Scientist: The target is a Transport-associated OB type 2 domain-containing protein, or possibly one domain of it: MFLPGERRGDELRTLLGAGTARAGDSGDGPVDVLLRPDDVTLAADGDTNAAVEWSRYEGGTRLYAARLDDGPLLKVRTNHETHLAPGERVSARITAGHPLAAFPRESA

The starting binder is an antibody Fv: VH: EVQLVESGGGLVQPGGSLRLSCAASGFTDIFYRDTWVRQAPGKGLEWVSYINELYGRIYYADSVKGRFTISRDNSKNTLYLQMNSLRAEDTAVYYCARFDYGFGTITESVWGQGTLVTVSS VL: DIQMTQSPSSLSASVGDRVTITCQASQDSRSRLNWYQQKPGKAPKLLIYDNYKRETGVPSRFSGSGSGTDFTFTISSLQPEDIATYYCQQFFRPILTFGQGTKVEIK

In silico complex, binder last:
């Protein structure tokens, strides 16, 4: 999925925190950041920014759908031992260990 | 150098209308909730409305829903509050504020000096 | 309806005293809590965010703690410039809610 962000050098700023920009995708300024379910982590405690809407088991992992308070529905993949209930407040953060694709955002 | 300046307050009769403006300058970040907060004389802070800059989502407090309209002119970097069907309980100092997005919480806020709205016969 | 109740509504203390203010939410927002200071005639200023983190430039005598529905704001050694009204605030999706305020005065 794509999430709005701002690029400053190699840094991406998003509603899910900071990430590292992949070289060559854009210059500085407004970007759309490509996020995969494995690029984001959910935690049940801490500084929350989303709520769980649903989840499903997917063969050794669990896929969660979490609604950002001021944003879209995120899909986040976790291990099968994580149990978050519908309606539960969660923190969603970028935890990717790799640079993220970020493309110039068209004017709104 | 970040500044917010409210204008448009004044005295108005019950049932009347007023439009508040909030001019912003010195901002370089785009991750804000543009917000109105009011404070009745001698009372506490009450959230009125905000608009999310990135997604354009608009929310109102129940006490003003249907009577107040928040809007933003990005070309002028100005936030507006159109207040219709004003009541005595709307009498307050109205602050505009930009609340920075920190990871699901407000980690920085900038406030204007406020503009007084008095609703009285 | 979602409410945040601060206690006490006002207090008087001497310079150097430890001041404690509580904030209780009517339900658990699963969100972090902020504390604001408002001096007479001025706009509010953020002091504490994320339950316990001090904003840049905020003296170390100010602290916050708590979780769930019960939160505490502490001034470890009250100073004359700390005369103000203090507000707790949370984000209860999608609304912002402030506590009713606590007025702090010097004896």
């Amino acid at each position: 999925m794509f999430l709005p962000g701002e690029r400053r050098g190699d840094e991406l700023r998003t509603l899910l925190g900071a990430g590292t920009a992949r070289a060559g995708d854009s210059g500085d300024g407004p970007v759309d950041v490509l996020l995969r379910p494995d690029d984001v982590t959910l935690a049940a405690d801490g500084d929350t920014n989303a709520a769980v809407e649903w989840s499903r088991y997917e063969g050794g992992t669990r896929l969660y759908a979490a609604r950002l308070d001021d944003g879209p529905l995120l899909k986040v993949r976790t291990n099968h031992e994580t149990h978050l209930a519908p309606g539960e407040r969660v923190s969603a953060r970028i935890t990717a260990g790799h640079p993220l694709a970020a493309f110039p955002r068209e004017s709104a | 150098e970040v500044q917010l300046v409210e204008s448009g307050g004044g005295l108005v009769q019950p049932g009347g209308s007023l439009r508040l403006s909030c001019a912003a300058s010195g901002f370089t970040d785009i991750f804000y909730r543009d917000t109105w907060v009011r404070q009745a004389p001698g009372k506490g802070l009450e959230w009125v409305s905000y608009i999310n800059e990135l997604y354009g989502r608009i929310y109102y407090a129940d006490s003003v829903k249907g009577r107040f309209t928040i809007s933003r002119d990005n070309s002028k970097n100005t936030l507006y509050l159109q207040m219709n069907s004003l009541r005595a309980e709307d009498t307050a100092v109205y602050y505009c504020a930009r609340f920075d997005y920190g990871f699901g919480t407000i980690t920085e806020s900038v406030w204007g000096q406020g503009t007084l709205v008095t609703v009285s016969s | 309806d979602i409410q945040m109740t601060q206690s006490p509504s006002s207090l008087s203390a001497s310079v150097g005293d430890r001041v404690t203010i509580t904030c209780q939410a009517s339900q658990d927002s699963r969100s972090r809590l902020n504390w604001y200071q408002q001096k007479p005639g001025k706009a509010p200023k953020l002091l504490i965010y994320d339950n316990y983190k001090r904003e840049t430039g905020v003296p170390s005598r100010f602290s916050g703690s708590g979780s769930g529905t019960d939160f505490t704001f502490t001034i470890s050694s009250l100073q004359p410039e700390d005369i103000a009204t203090y507000y707790c605030q949370q984000f209860f999706r999608p609304i912002l809610t402030f506590g009713q305020g606590t007025k702090v005065e010097i004896k």

What is the site like?

Colleague: It combines strand residues such as Pro4, Arg13 and Arg89 with two acidic loops, one around Asp47 and one carrying Asp69 and Asp70. Numbering is sequential along each chain, and binder residues are marked VH or VL. All structures and outcomes here are a model's predictions, plausible but never measured.

Scientist: What does VH N52D + VL S29G + VL R32P do?

Colleague: The starting design has no reliable pose, so the old residues have no known partners. The combination is expected to hurt. It doesn't settle on the target either, leaving no contacts to explain why.

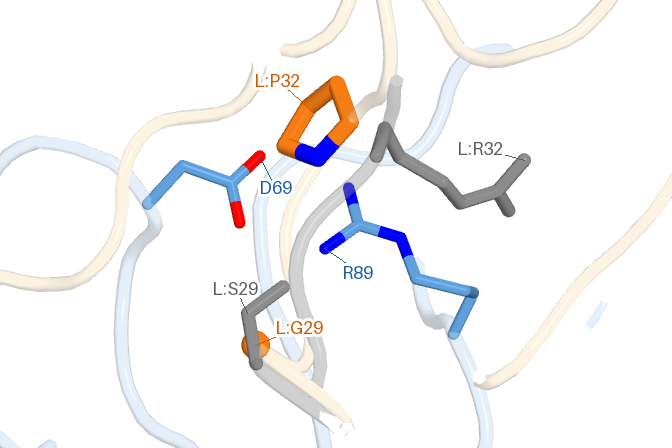
VL R32P and S29G near target Asp69 and Arg89, with the old binder laid onto the new pose; old side chains are gray, new ones orange and target residues blue. Throughout, dashed lines are the polar contacts of just the one model drawn; only those that persist from model to model count as bonds in the text.

Scientist: And VL F91R, in CDR-L3?

Colleague: VL Phe91 likewise has no defined partner. This mutation is expected to help, and a pose emerges. VL Arg91 forms salt bridges with target Asp47 and Asp69 and a hydrogen bond to the Thr48 backbone. A long, positive side chain probably suits the space between the acidic loops. This variant becomes the parent, the design that further mutations build on.

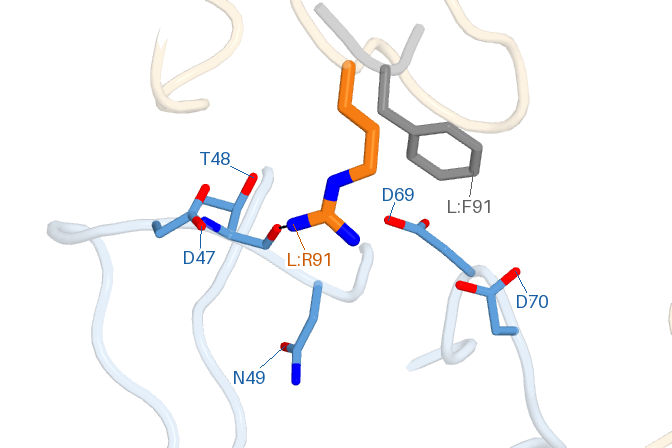
VL F91R with target Asp47, Thr48, Asp69 and Asp70.

Scientist: What about VH R57Y + VL R91Q?

Colleague: Besides those VL Arg91 contacts, this gives up VH Arg57, which rests against target Asp70 and hydrogen-bonds to the Gly71 backbone. The pair is expected to hurt. The pose becomes uncertain, perhaps because two positive charges disappear from beside acidic loops.

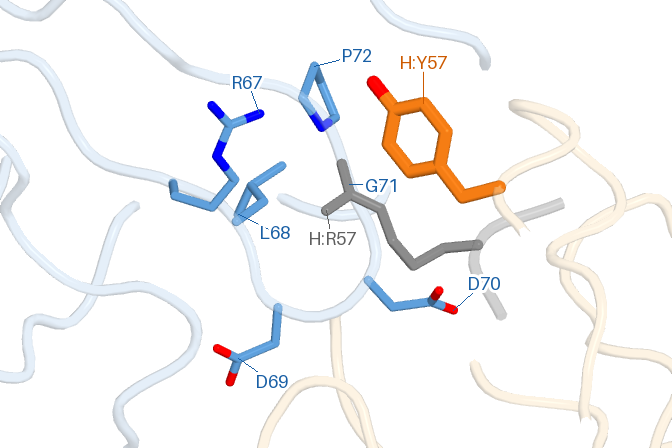
VH R57Y beside target Asp69, Asp70 and Gly71.

Scientist: Suppose VH Arg57 changes along with a neighbor, in VH Y55H + R57F?

Colleague: VH Tyr55 lies against target Pro4, Leu15, Asp70, Gly71 and Pro72. Replacing both is expected to hurt badly, and no dependable pose remains. Histidine may cover that largely nonpolar patch poorly, and phenylalanine cannot donate arginine's hydrogen bond, but their shares can't be separated.

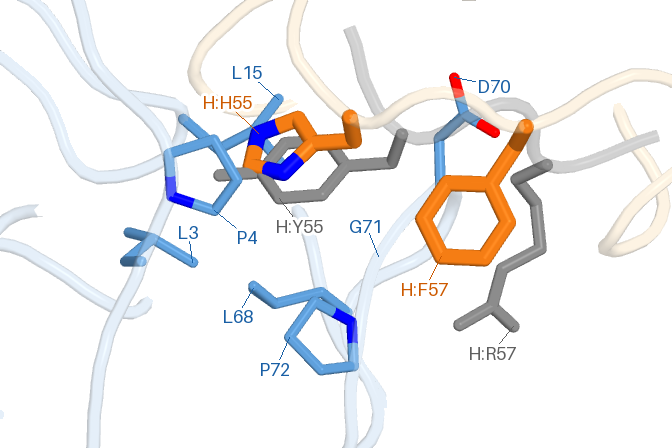
VH Y55H and R57F with target Pro4, Leu15, Asp70, Gly71 and Pro72.

Scientist: How does VH F31W + N52R fare?

Colleague: VH Phe31 contacts target Arg13 and Thr14, while VH Asn52 sits against Asp70. This variant is expected to hurt a great deal. The model can no longer place it with confidence. Both replacements are larger, so crowding is one possibility.

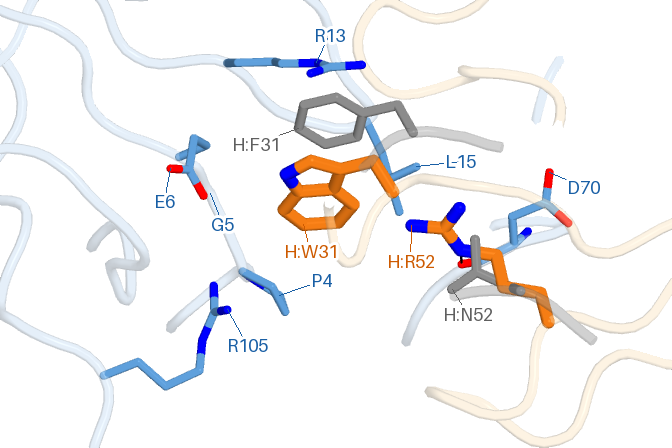
VH F31W and N52R near target Arg13, Leu15 and Asp70.

Scientist: And a smaller residue there, in VH F31L + VL S31T?

Colleague: The second mutation replaces VL Ser31, which only grazes target Asp47. Little change is expected, and the parent stays. VH Leu31 keeps the Arg13 and Thr14 contacts, VL Thr31 brushes Asp47 and Thr48, and VH Ile30 gains Pro30. An aromatic ring seems unnecessary at VH 31.

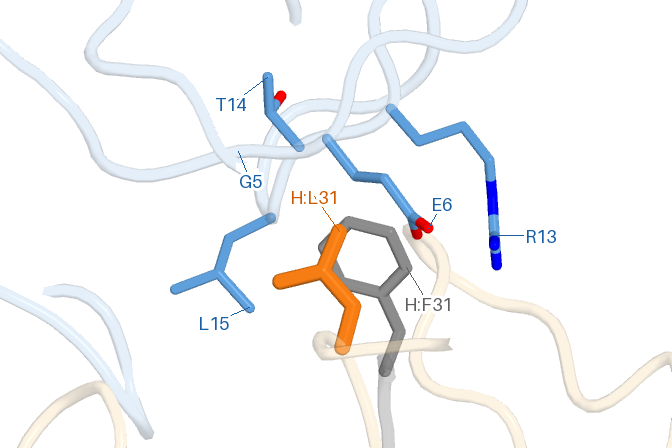
VH F31L beside target Arg13 and Thr14.

Scientist: What happens with VH R57I alone?

Colleague: It removes the arginine touching target Asp70 and the Gly71 backbone, and is expected to hurt. Isoleucine still meets Asp70 but cannot make the hydrogen bond. Despite gains elsewhere, VH Tyr59 and VL Arg91 both lose their bonds to Asp69. Arginine's polar tip likely matters here, consistent with the tyrosine and phenylalanine variants.

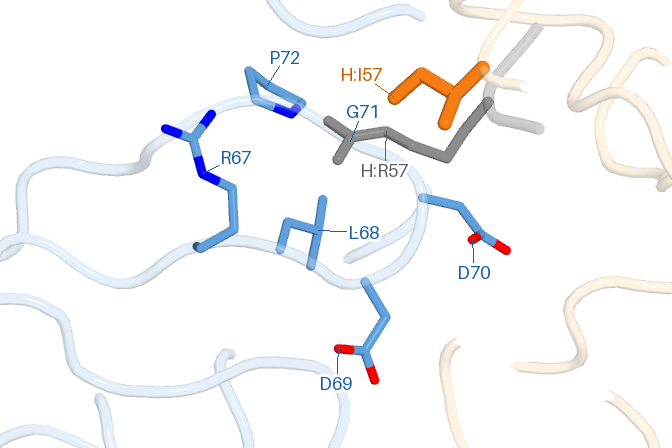
VH R57I with target Asp69, Asp70 and Gly71.

Scientist: Then VH Y50K, putting a positive charge near that loop?

Colleague: VH Tyr50 hydrogen-bonds to target Asp70. Lysine is expected to hurt severely, and the pose dissolves into uncertainty. Opposite charge is apparently not enough: the rigid ring may position the hydroxyl and support nearby loops as a flexible chain cannot.

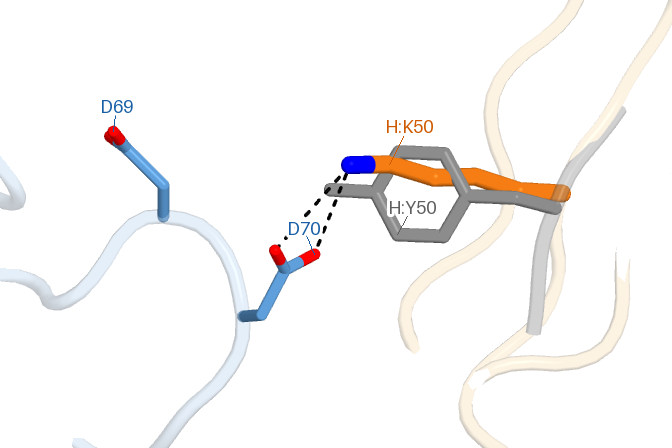
VH Y50K near target Asp69 and Asp70.

Scientist: What about VH D29E + VH Y55F + VL S31G?

Colleague: VH Asp29 has a salt bridge to target Arg13, VH Tyr55 covers the Pro4 and Leu15 patch, and VL Ser31 skims Asp47. The expected result is about even, so the parent is unchanged. VH Glu29 pairs with both Arg8 and Arg13 but approaches the like-charged Glu6. VH Phe55 keeps all the tyrosine's packing, suggesting the ring does most of that work.

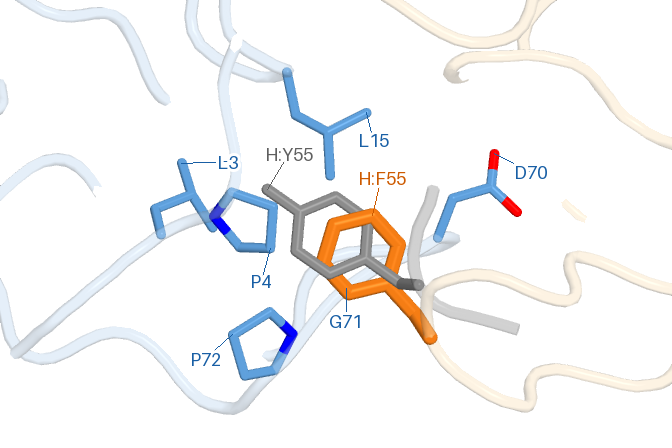
VH Y55F against target Pro4, Leu15, Asp70, Gly71 and Pro72.

Scientist: How about VH T105Y + VL S31N?

Colleague: VH Thr105, in CDR-H3, has no lasting contact, and VL Ser31 has just its faint one with target Asp47. Together the mutations are expected to help, giving a new parent. VH Tyr105 lies against Arg13, while VL Asn31 finds no stable partner. VL Phe92 gains Thr48 and a backbone hydrogen bond to Arg89, though VL Arg91 loses its Asp69 salt bridge. A ring against arginine is plausible chemistry, but neither mutation is tested alone.

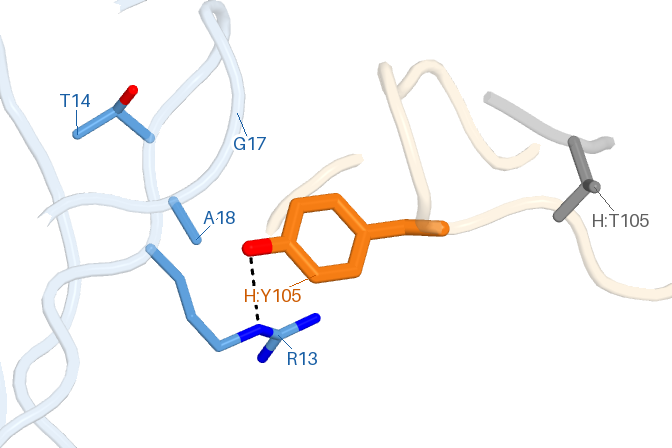
VH T105Y near target Arg13 and Thr14, with the old binder laid onto the new pose.

Scientist: What does VL R32P do by itself?

Colleague: VL Arg32 leans on target Asp47 and hydrogen-bonds to the Thr48 backbone. Proline is expected to hurt considerably. It keeps the Asp47 contact without that bond, and VL Phe92 loses Thr48 and Arg89. Proline donates no hydrogen bonds and restricts the backbone, so it may also reshape CDR-L1.

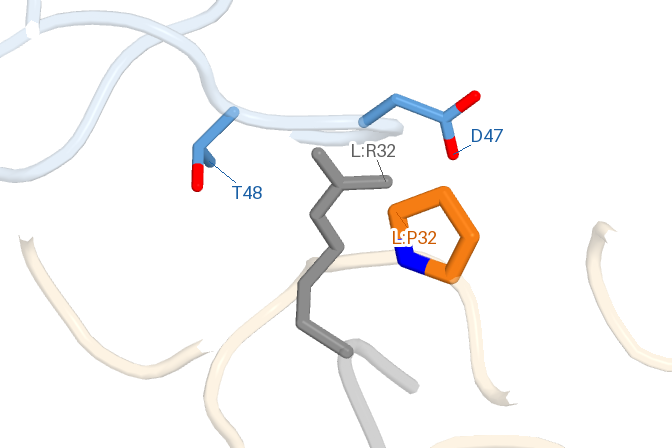
VL R32P with target Asp47 and Thr48.

Scientist: And VH D29S + VH F31L + VL F92Y?

Colleague: In the parent, VH Asp29 pairs with target Arg13, VH Phe31 touches Gly5, Arg13 and Thr14, and VL Phe92 meets Thr48 and Arg89. The trio is expected to help and is carried forward. VH Ser29 only brushes Glu6 and Arg8, VH Leu31 keeps Arg13, and VL Tyr92 preserves the phenylalanine's contacts. VH Ile30 gains Pro30 and VH Phe103 gains Glu11. Smaller CDR-H1 side chains may let neighbors settle, though no one mutation can take the credit.

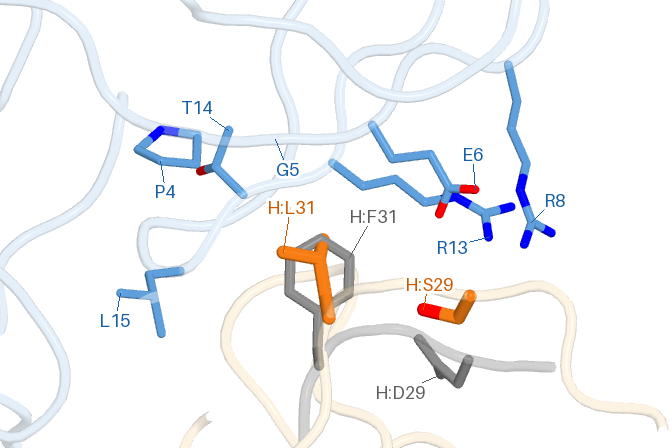
VH F31L and D29S near target Glu6, Arg8 and Arg13.

Scientist: What of VL L96F?

Colleague: VL Leu96 makes no consistent contact with the target. The mutation is expected to hurt substantially. Phenylalanine makes none either, while VH Tyr55 and Tyr59 lose hydrogen bonds to the target backbone and other bonds appear. Direct contacts don't explain this; the larger ring may disturb how VH and VL fit together.

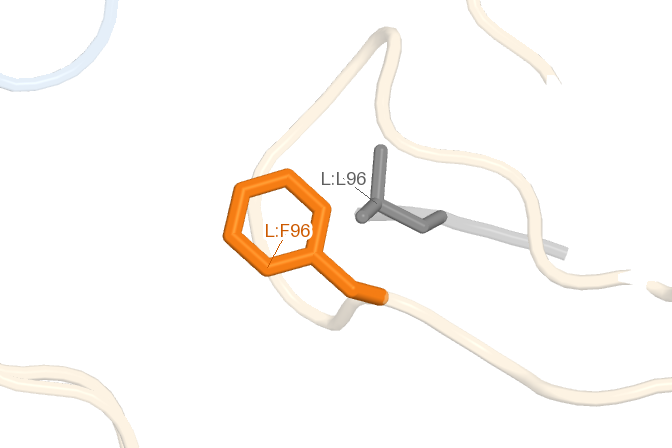
VL L96F, with no target residue close enough to draw.

Scientist: What about VL N31S + Y92M?

Colleague: VL Asn31 now touches target Gly46, with a backbone-to-backbone hydrogen bond, and VL Tyr92 holds Thr48 and Arg89. These mutations are expected to hurt. Serine merely grazes Asp47, methionine has no steady partner, and VL Arg32 and Lys53 lose bonds to Thr48 and Asp47. The VL side of the interface appears to loosen.

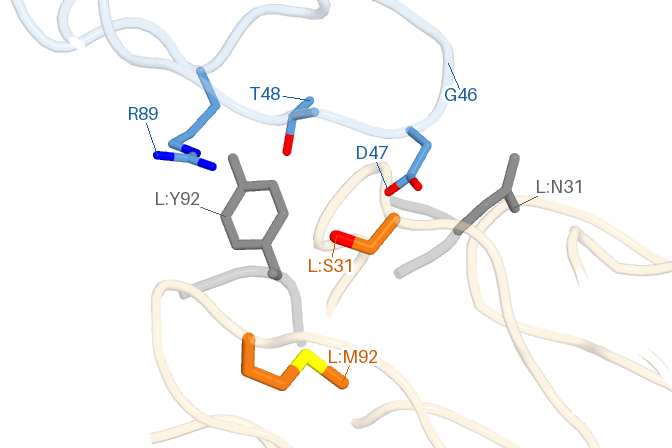
VL Y92M and N31S with target Gly46, Asp47, Thr48 and Arg89.

Scientist: And VH E53Y + VL R32P?

Colleague: VH Glu53 has no regular partner, while VL Arg32 still engages target Asp47 and Thr48. This pairing is expected to hurt. VH Tyr53 just reaches Ala108, proline again lacks the Thr48 bond, and VH Asn52 trades its bond to the Asp70 side chain for one to the backbone. Proline is the likelier cause, given its effect alone.

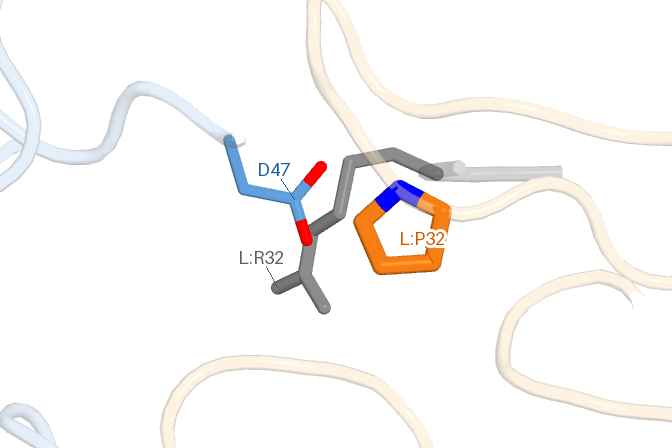
VL R32P beside target Asp47, with the old binder laid onto the new pose.

Scientist: How does VH N52T do?

Colleague: VH Asn52 touches and hydrogen-bonds to target Asp70. Threonine is expected to hurt sharply. It keeps the contact but loses the bond, and VH Tyr50 and Tyr55 lose contacts too. Asparagine's amide probably has the right reach and geometry, which also fits the poorer variants containing aspartate or arginine here.

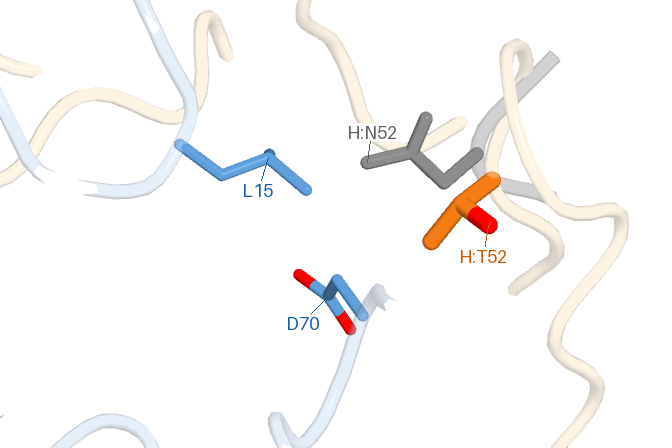
VH N52T with target Leu15 and Asp70.

Scientist: Which design comes out best overall?

Colleague: The one carrying VH D29S + F31L + T105Y and VL S31N + F91R + F92Y: VH: EVQLVESGGGLVQPGGSLRLSCAASGFTSILYRDTWVRQAPGKGLEWVSYINELYGRIYYADSVKGRFTISRDNSKNTLYLQMNSLRAEDTAVYYCARFDYGFGYITESVWGQGTLVTVSS VL: DIQMTQSPSSLSASVGDRVTITCQASQDSRNRLNWYQQKPGKAPKLLIYDNYKRETGVPSRFSGSGSGTDFTFTISSLQPEDIATYYCQQRYRPILTFGQGTKVEIK

It is predicted to be far better than the start, with moderate confidence in its interface.

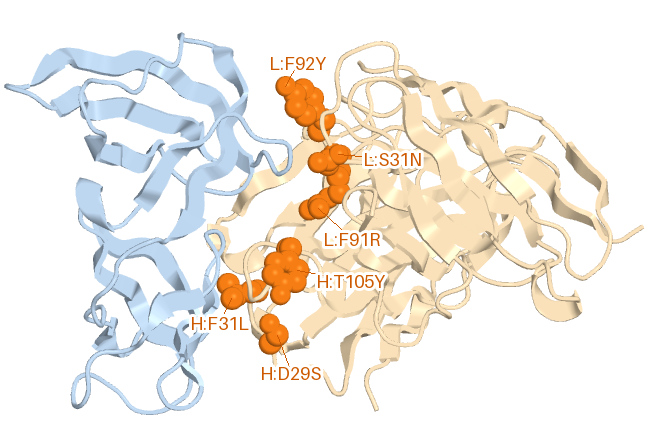
The final complex, with the target pale blue, the binder pale orange and side chains that differ from the start as orange spheres.

Scientist: So what does this target want from a binder?

Colleague: The predictions favor a ring of polar partners around target Asp70: VH Arg33 for a salt bridge, Tyr50 and Asn52 for side-chain hydrogen bonds, and Arg57 and Tyr59 for the neighboring backbone. They favor tyrosine or phenylalanine at VH 55 over Pro4 and Leu15, and nonpolar packing on Arg13 from VH Leu31 and Phe103.

The Asp47 loop suits VL Asn31, Arg32 and Lys53, with an aromatic at VL 92 against Thr48 and Arg89. VL Arg91 and VH Tyr105 arrive in improved variants, although their contacts don't persist in the final model.

The predictions argue against proline at VL 32, phenylalanine at VL 96, lysine at VH 50, and giving up VH Asn52 or Arg57.